Q: What is the starting design, and how does it sit on its target?

A: It is a 92-residue helical minibinder against SH2 domain-containing protein 2A from perching birds, possibly just one domain of that protein.

Target: MDDERPLFSTFKPLGFWPAPASPSLPEDEERVALRARTRLWFEQTQAQRLGPEGELPSWFHGFISRREAEELLQDQPLGCFLVRFSESTVGFVLSYRGRDRCRHFVLDQQPDGRYVILGERSAHAELAQLLQHHSTAPVSPYQEFLTMPLPCTRVVLSPELELDDPVYSSSTRRDLQAENVYEQLPGDCS

Starting binder: PRNMSSEEFIRYFYENHFKEYFEDEDEDENFEDFWDENADSPIGIAMTKLFSLYFRGEDREIEEFLRELERNRDRRELRELARAAREFLEEQ

Binder Asp40, in a loop, forms salt bridges with target Arg66 and Arg84. The binder's third helix rests against target Phe16, Val106 and Leu118, and its first reaches target Gly119, Pro141 and Tyr142. All structures and outcomes here are computed, with no experiment to confirm them.

Q: What does p.Ile45Leu do in helix 3?

A: Predicted affinity falls sharply. Ile45 nestles against target Phe16, Thr89 and Val106, whereas the leucine variant cannot be placed reliably. Both residues are hydrophobic, so side-chain shape probably matters.

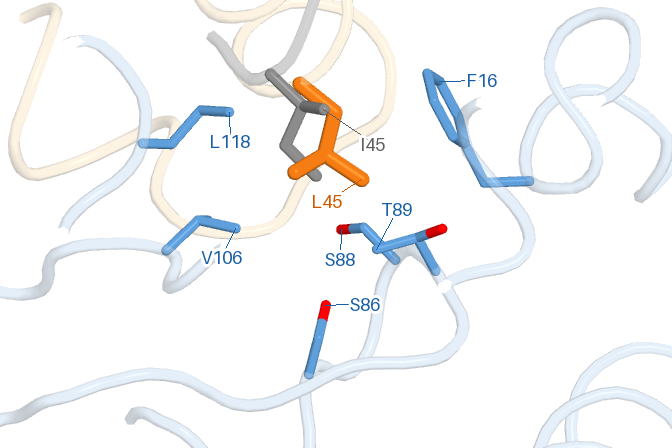
The p.Ile45Leu variant overlaid on the earlier pose near Phe16, Thr89 and Val106, with the old side chain gray, the new orange and target residues blue. Each close-up shows one of several predicted models, with close polar atoms joined by dashes; the discussion ignores those that don't recur across predictions.

Q: And p.Lys49Asn+p.Asp74Asn?

A: The pair is predicted to be strongly deleterious. Lys49, in helix 3, grazes target Leu118, and loop residue Asp74 touches target Pro20. Removing both charges leaves no dependable pose, and neither mutation can be singled out.

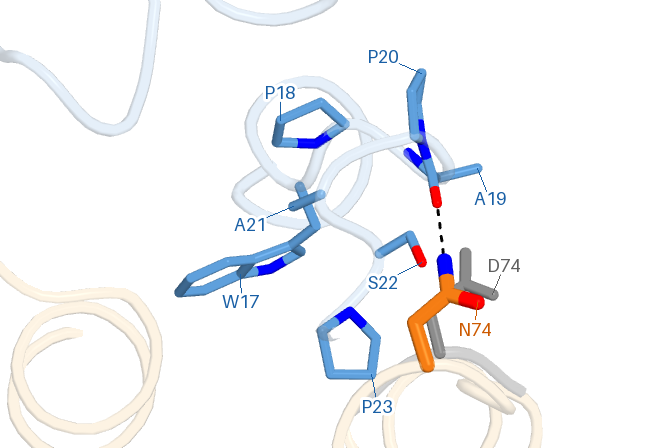
The p.Asp74Asn site near target Trp17 and Pro20.

Q: What about p.Asp40Lys?

A: Predicted affinity falls steeply, and the binder's placement becomes uncertain. A positive side chain replaces the carboxylate that pairs with target Arg66 and Arg84, probably turning attraction into repulsion.

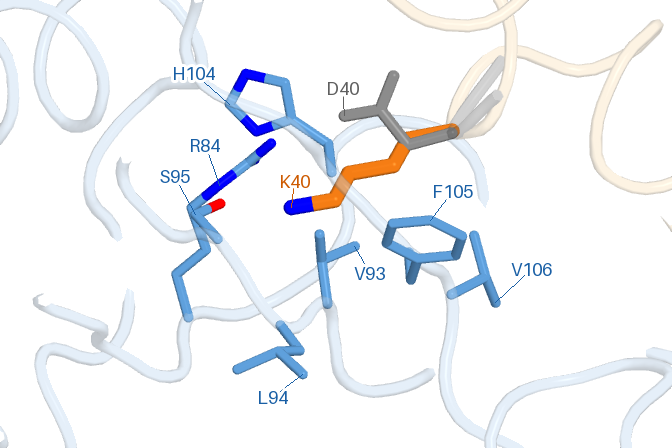
The p.Asp40Lys variant overlaid on the earlier pose near target Arg84 and His104.

Q: How does p.Asp36Phe+p.Leu69Met fare?

A: It is predicted to be deleterious. Asp36, in helix 2, touches target Arg101 and hydrogen-bonds through its backbone to target Arg66. In a different pose, Phe36 merely brushes target His104 and Tyr142. Position 69, in helix 4, makes no lasting contact either way but could still contribute.

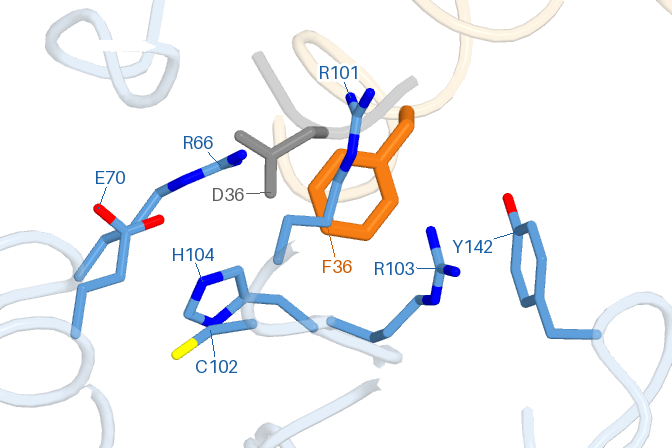
The p.Asp36Phe site near target Arg66, His104 and Tyr142.

Q: And p.Asp33Ser+p.Asp36Glu, both in helix 2?

A: Predicted affinity falls. Glu36 keeps the aspartate's contacts and adds a salt bridge to target Arg101, while neither residue at 33 engages the target. The pose shifts, but the contacts do not explain the loss.

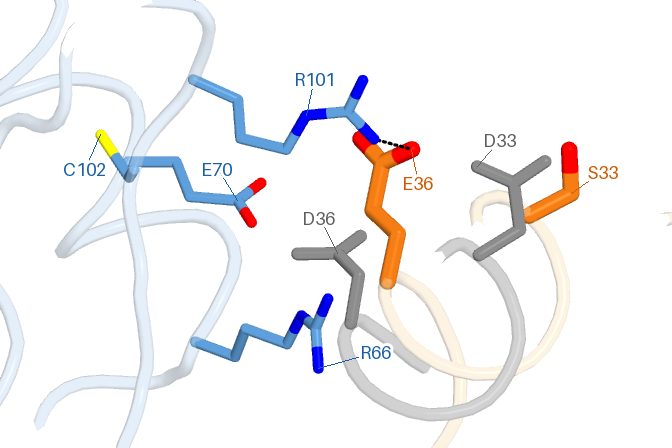
The p.Asp33Ser and p.Asp36Glu sites, with target Arg66 and Arg101.

Q: What comes of p.Tyr21Gln+p.Phe51Tyr?

A: Predicted affinity rises, and this becomes the working design. Tyr51, in helix 3, meets target Gly119, which phenylalanine does not; position 21, in helix 1, stays off the interface. The binder resettles, pairing its Asp36 with target Arg103 and bringing its Pro42 against target Trp17. Either mutation could be responsible.

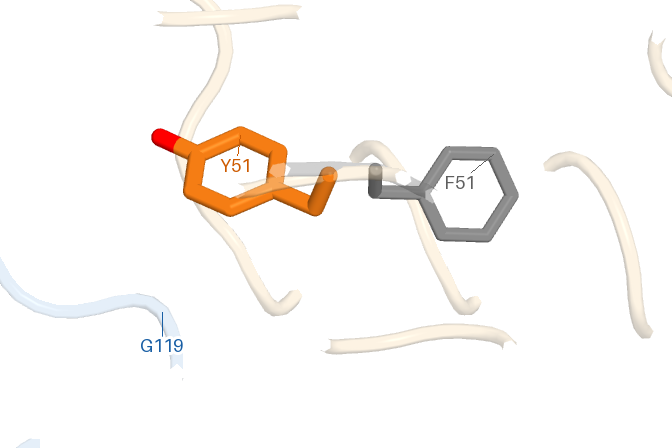
The p.Phe51Tyr site beside target Gly119.

Q: What does p.Thr48Gln do in helix 3?

A: It is predicted to be deleterious. Both residues touch target Leu118, but the longer glutamine may nudge the binder aside. Binder Asp36 trades its salt bridges with target Arg101 and Arg103 for one with Arg66, and ends up near the like-charged target Glu70.

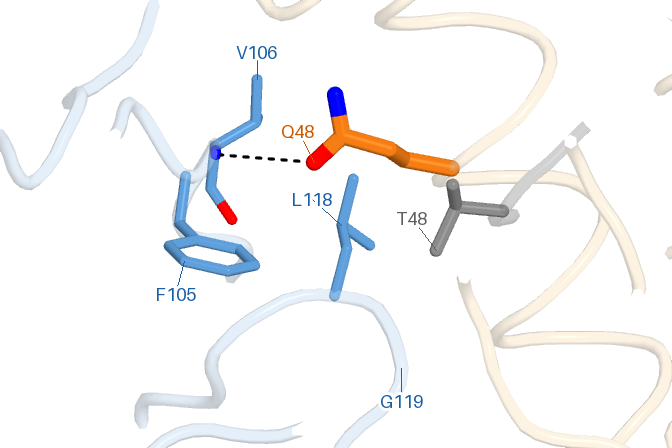
The p.Thr48Gln site near target Val106 and Leu118.

Q: And p.Lys49His?

A: Predicted affinity falls markedly. In the working design, Lys49 forms a salt bridge with target Asp108. Histidine, shorter and mostly uncharged, leans on target Pro13 instead, so the lost charge pair is a plausible cause.

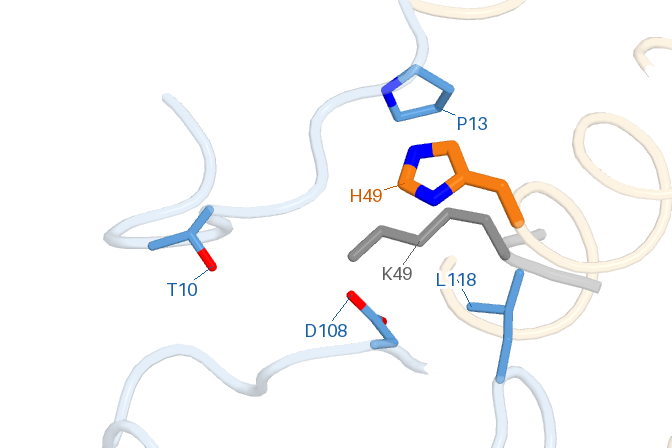
The p.Lys49His site near target Pro13 and Asp108.

Q: What about p.Phe55Glu, further along helix 3?

A: This mutation is predicted to be beneficial and joins the working design. Phenylalanine only lies against target Arg121, whereas glutamate forms a salt bridge with it, probably a better match for that positive side chain. Binder Phe65 also gains contact with target Phe16.

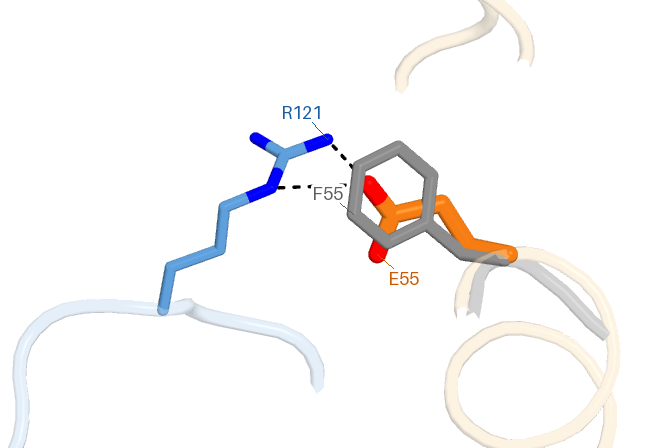
The p.Phe55Glu site beside target Arg121, with the old binder overlaid on the new pose.

Q: How does p.Glu37Asp+p.Tyr51Arg fare?

A: Predicted affinity falls a long way. Either acid at 37, in helix 2, just grazes target Arg66. Arg51 loses the tyrosine's light touch on target Gly119, and the shifted binder's Ile45 and Ala46 leave target Trp17. The mutations' separate effects are unknown.

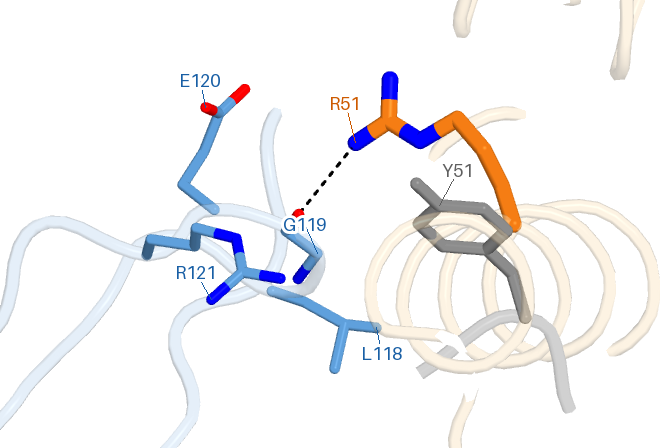
The p.Tyr51Arg site near target Gly119 and Arg121.

Q: And p.Glu37Asp+p.Phe65Asn?

A: This is predicted to be highly deleterious. Position 37 still skims target Arg66, but the small, polar Asn65 in helix 4 gives up the aromatic contact with target Phe16, and the pose moves. That loss may matter, though p.Glu37Asp, shared with the previous variant, could also be at fault.

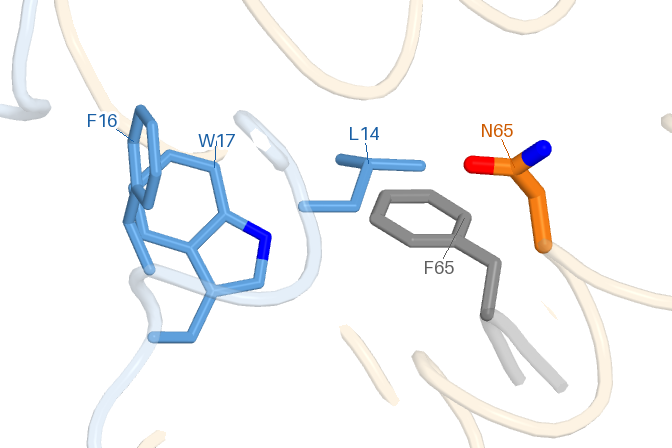
The p.Phe65Asn site near target Phe16 and Trp17.

Q: What does the reversion p.Gln21Tyr do?

A: Predicted affinity falls. Neither residue holds on to the target, yet the binder shifts and helix 3 loses contacts with target Phe16 and Trp17. The effect seems indirect.

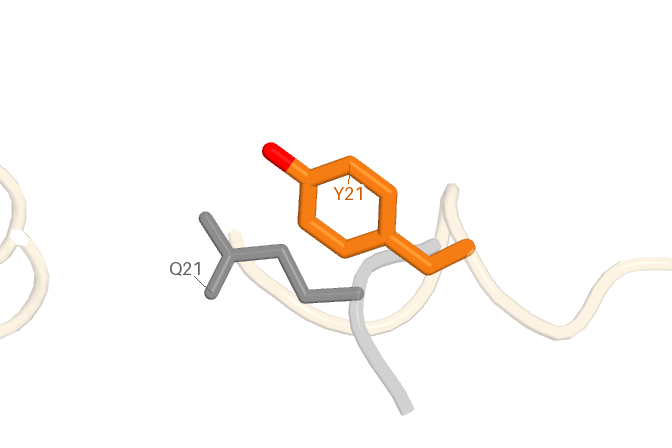
The p.Gln21Tyr site, with the old binder overlaid on the new pose and no target residue nearby.

Q: What about p.Asn38Leu in helix 2?

A: There is a large fall in predicted affinity. Neither side chain makes a stable target contact, so the interface offers no explanation. Leucine might disturb the binder's own structure just before the Asp40 loop.

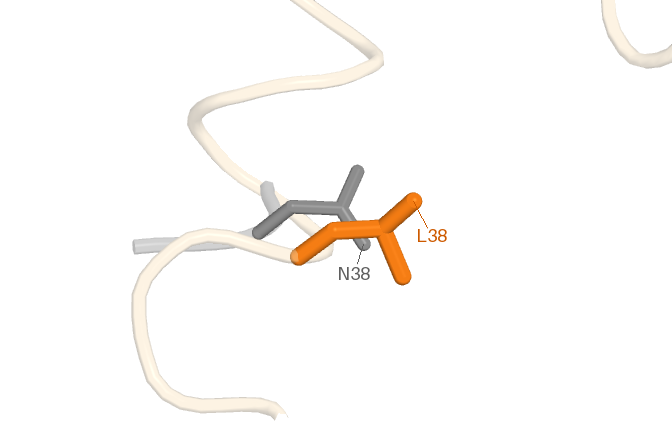
The p.Asn38Leu site, with no target residue close enough to draw.

Q: And p.Ile45Met+p.Thr48Val?

A: Together they are predicted to be severely deleterious. Ile45 now touches target Phe16, Trp17, Thr89 and Val106, and Thr48 touches target Leu118, but the variant has no trustworthy pose. The leucine result casts suspicion on position 45, without clearing Val48.

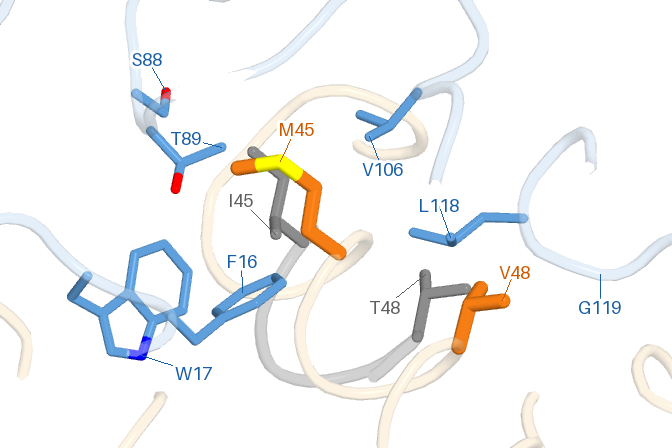
The p.Ile45Met and p.Thr48Val sites near target Phe16, Val106 and Leu118.

Q: What comes of p.Ser6Lys+p.Trp35Phe?

A: Predicted affinity rises, and both mutations enter the working design. In helix 1, Ser6 by now has no lasting contact, while Lys6 reaches target Glu120 in a salt bridge. In helix 2, Trp35 only brushes target Tyr142, whereas the smaller phenylalanine settles against it and Pro141. Binder Asp36 also gains a hydrogen bond to that tyrosine. Either mutation could supply the gain.

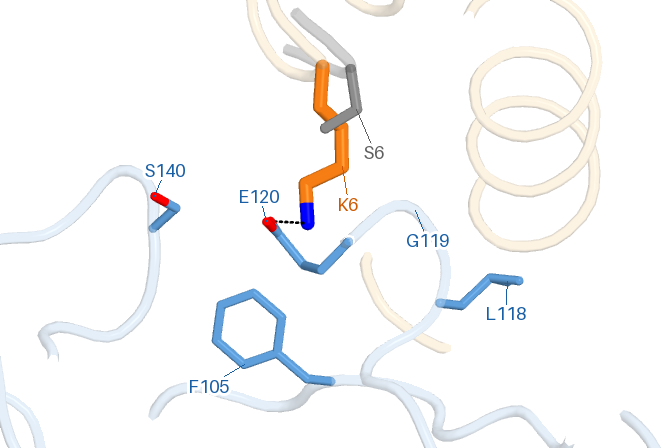
The p.Ser6Lys site near target Glu120.

Q: How does p.Gln21Tyr+p.Thr48Ser fare?

A: It is predicted to be neutral, and the working design stands. Position 21 remains clear of the target, and the small serine keeps threonine's contact with target Leu118.

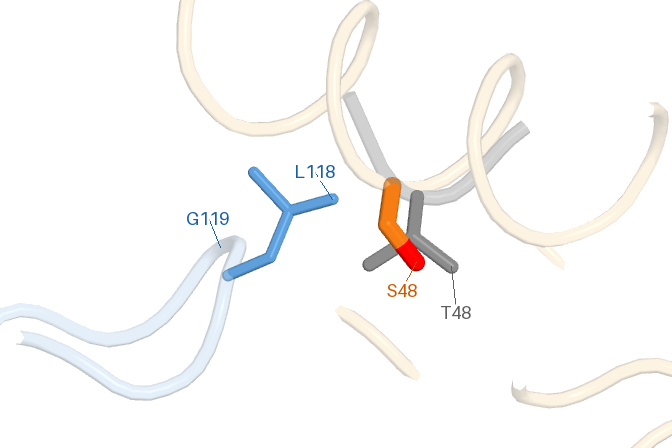
The p.Thr48Ser site near target Leu118 and Gly119.

Q: And p.Gln21Tyr alone in this background?

A: Predicted affinity is essentially unchanged, so Gln21 stays. Neither residue contacts the target, though the pose shifts and binder Glu55 lies less closely against target Arg121. The earlier penalty apparently depends on context, and this result suggests Ser48 is tolerated too.

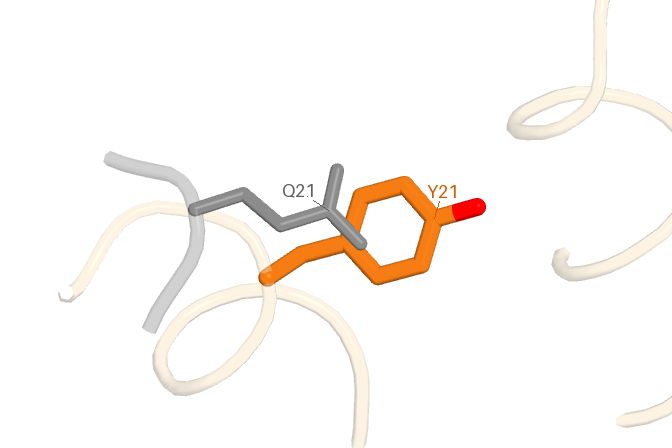
The p.Gln21Tyr site, with no target residue within drawing range.

Q: Which design is best overall?

A: The one carrying p.Ser6Lys+p.Tyr21Gln+p.Trp35Phe+p.Phe51Tyr+p.Phe55Glu. Its predicted affinity is far above the starting design's, and its interface is modelled with confidence.

Final binder: PRNMSKEEFIRYFYENHFKEQFEDEDEDENFEDFFDENADSPIGIAMTKLYSLYERGEDREIEEFLRELERNRDRRELRELARAAREFLEEQ

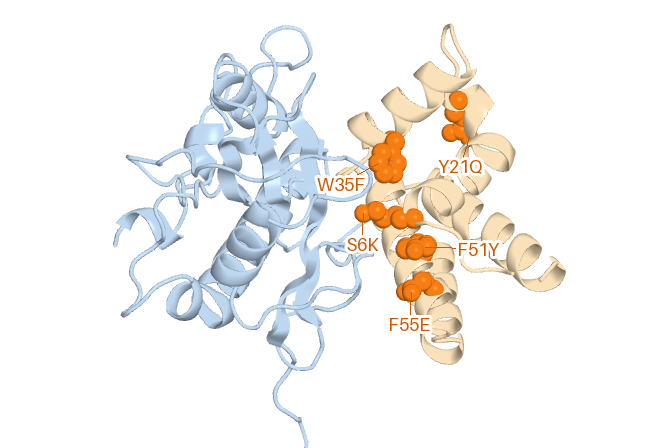
The final complex, with the target pale blue, the binder pale orange and side chains that differ from the start as orange spheres.

Q: What does this target want from a binder?

A: The predictions favor complementary charges around a closely fitted hydrophobic patch. Binder Asp40 faces target Arg66 and Arg84, Asp36 faces target Arg101 and Arg103, and Glu55 pairs with target Arg121. Binder Ile45 fits against target Phe16 and Val106, with a small threonine or serine at 48 and a lysine at 49, both finally beside target Leu118.

Some favored residues have support only from paired mutations: Lys6 opposite target Glu120, Phe35 against target Pro141 and Tyr142, Tyr51 beside target Gly119, and Phe65 against target Phe16.

The predictions argue against a positive charge at binder position 40, leucine at 45 or 38, glutamine at 48 and histidine at 49. They also suggest caution in replacing Asp36 or Glu37, even with another acid.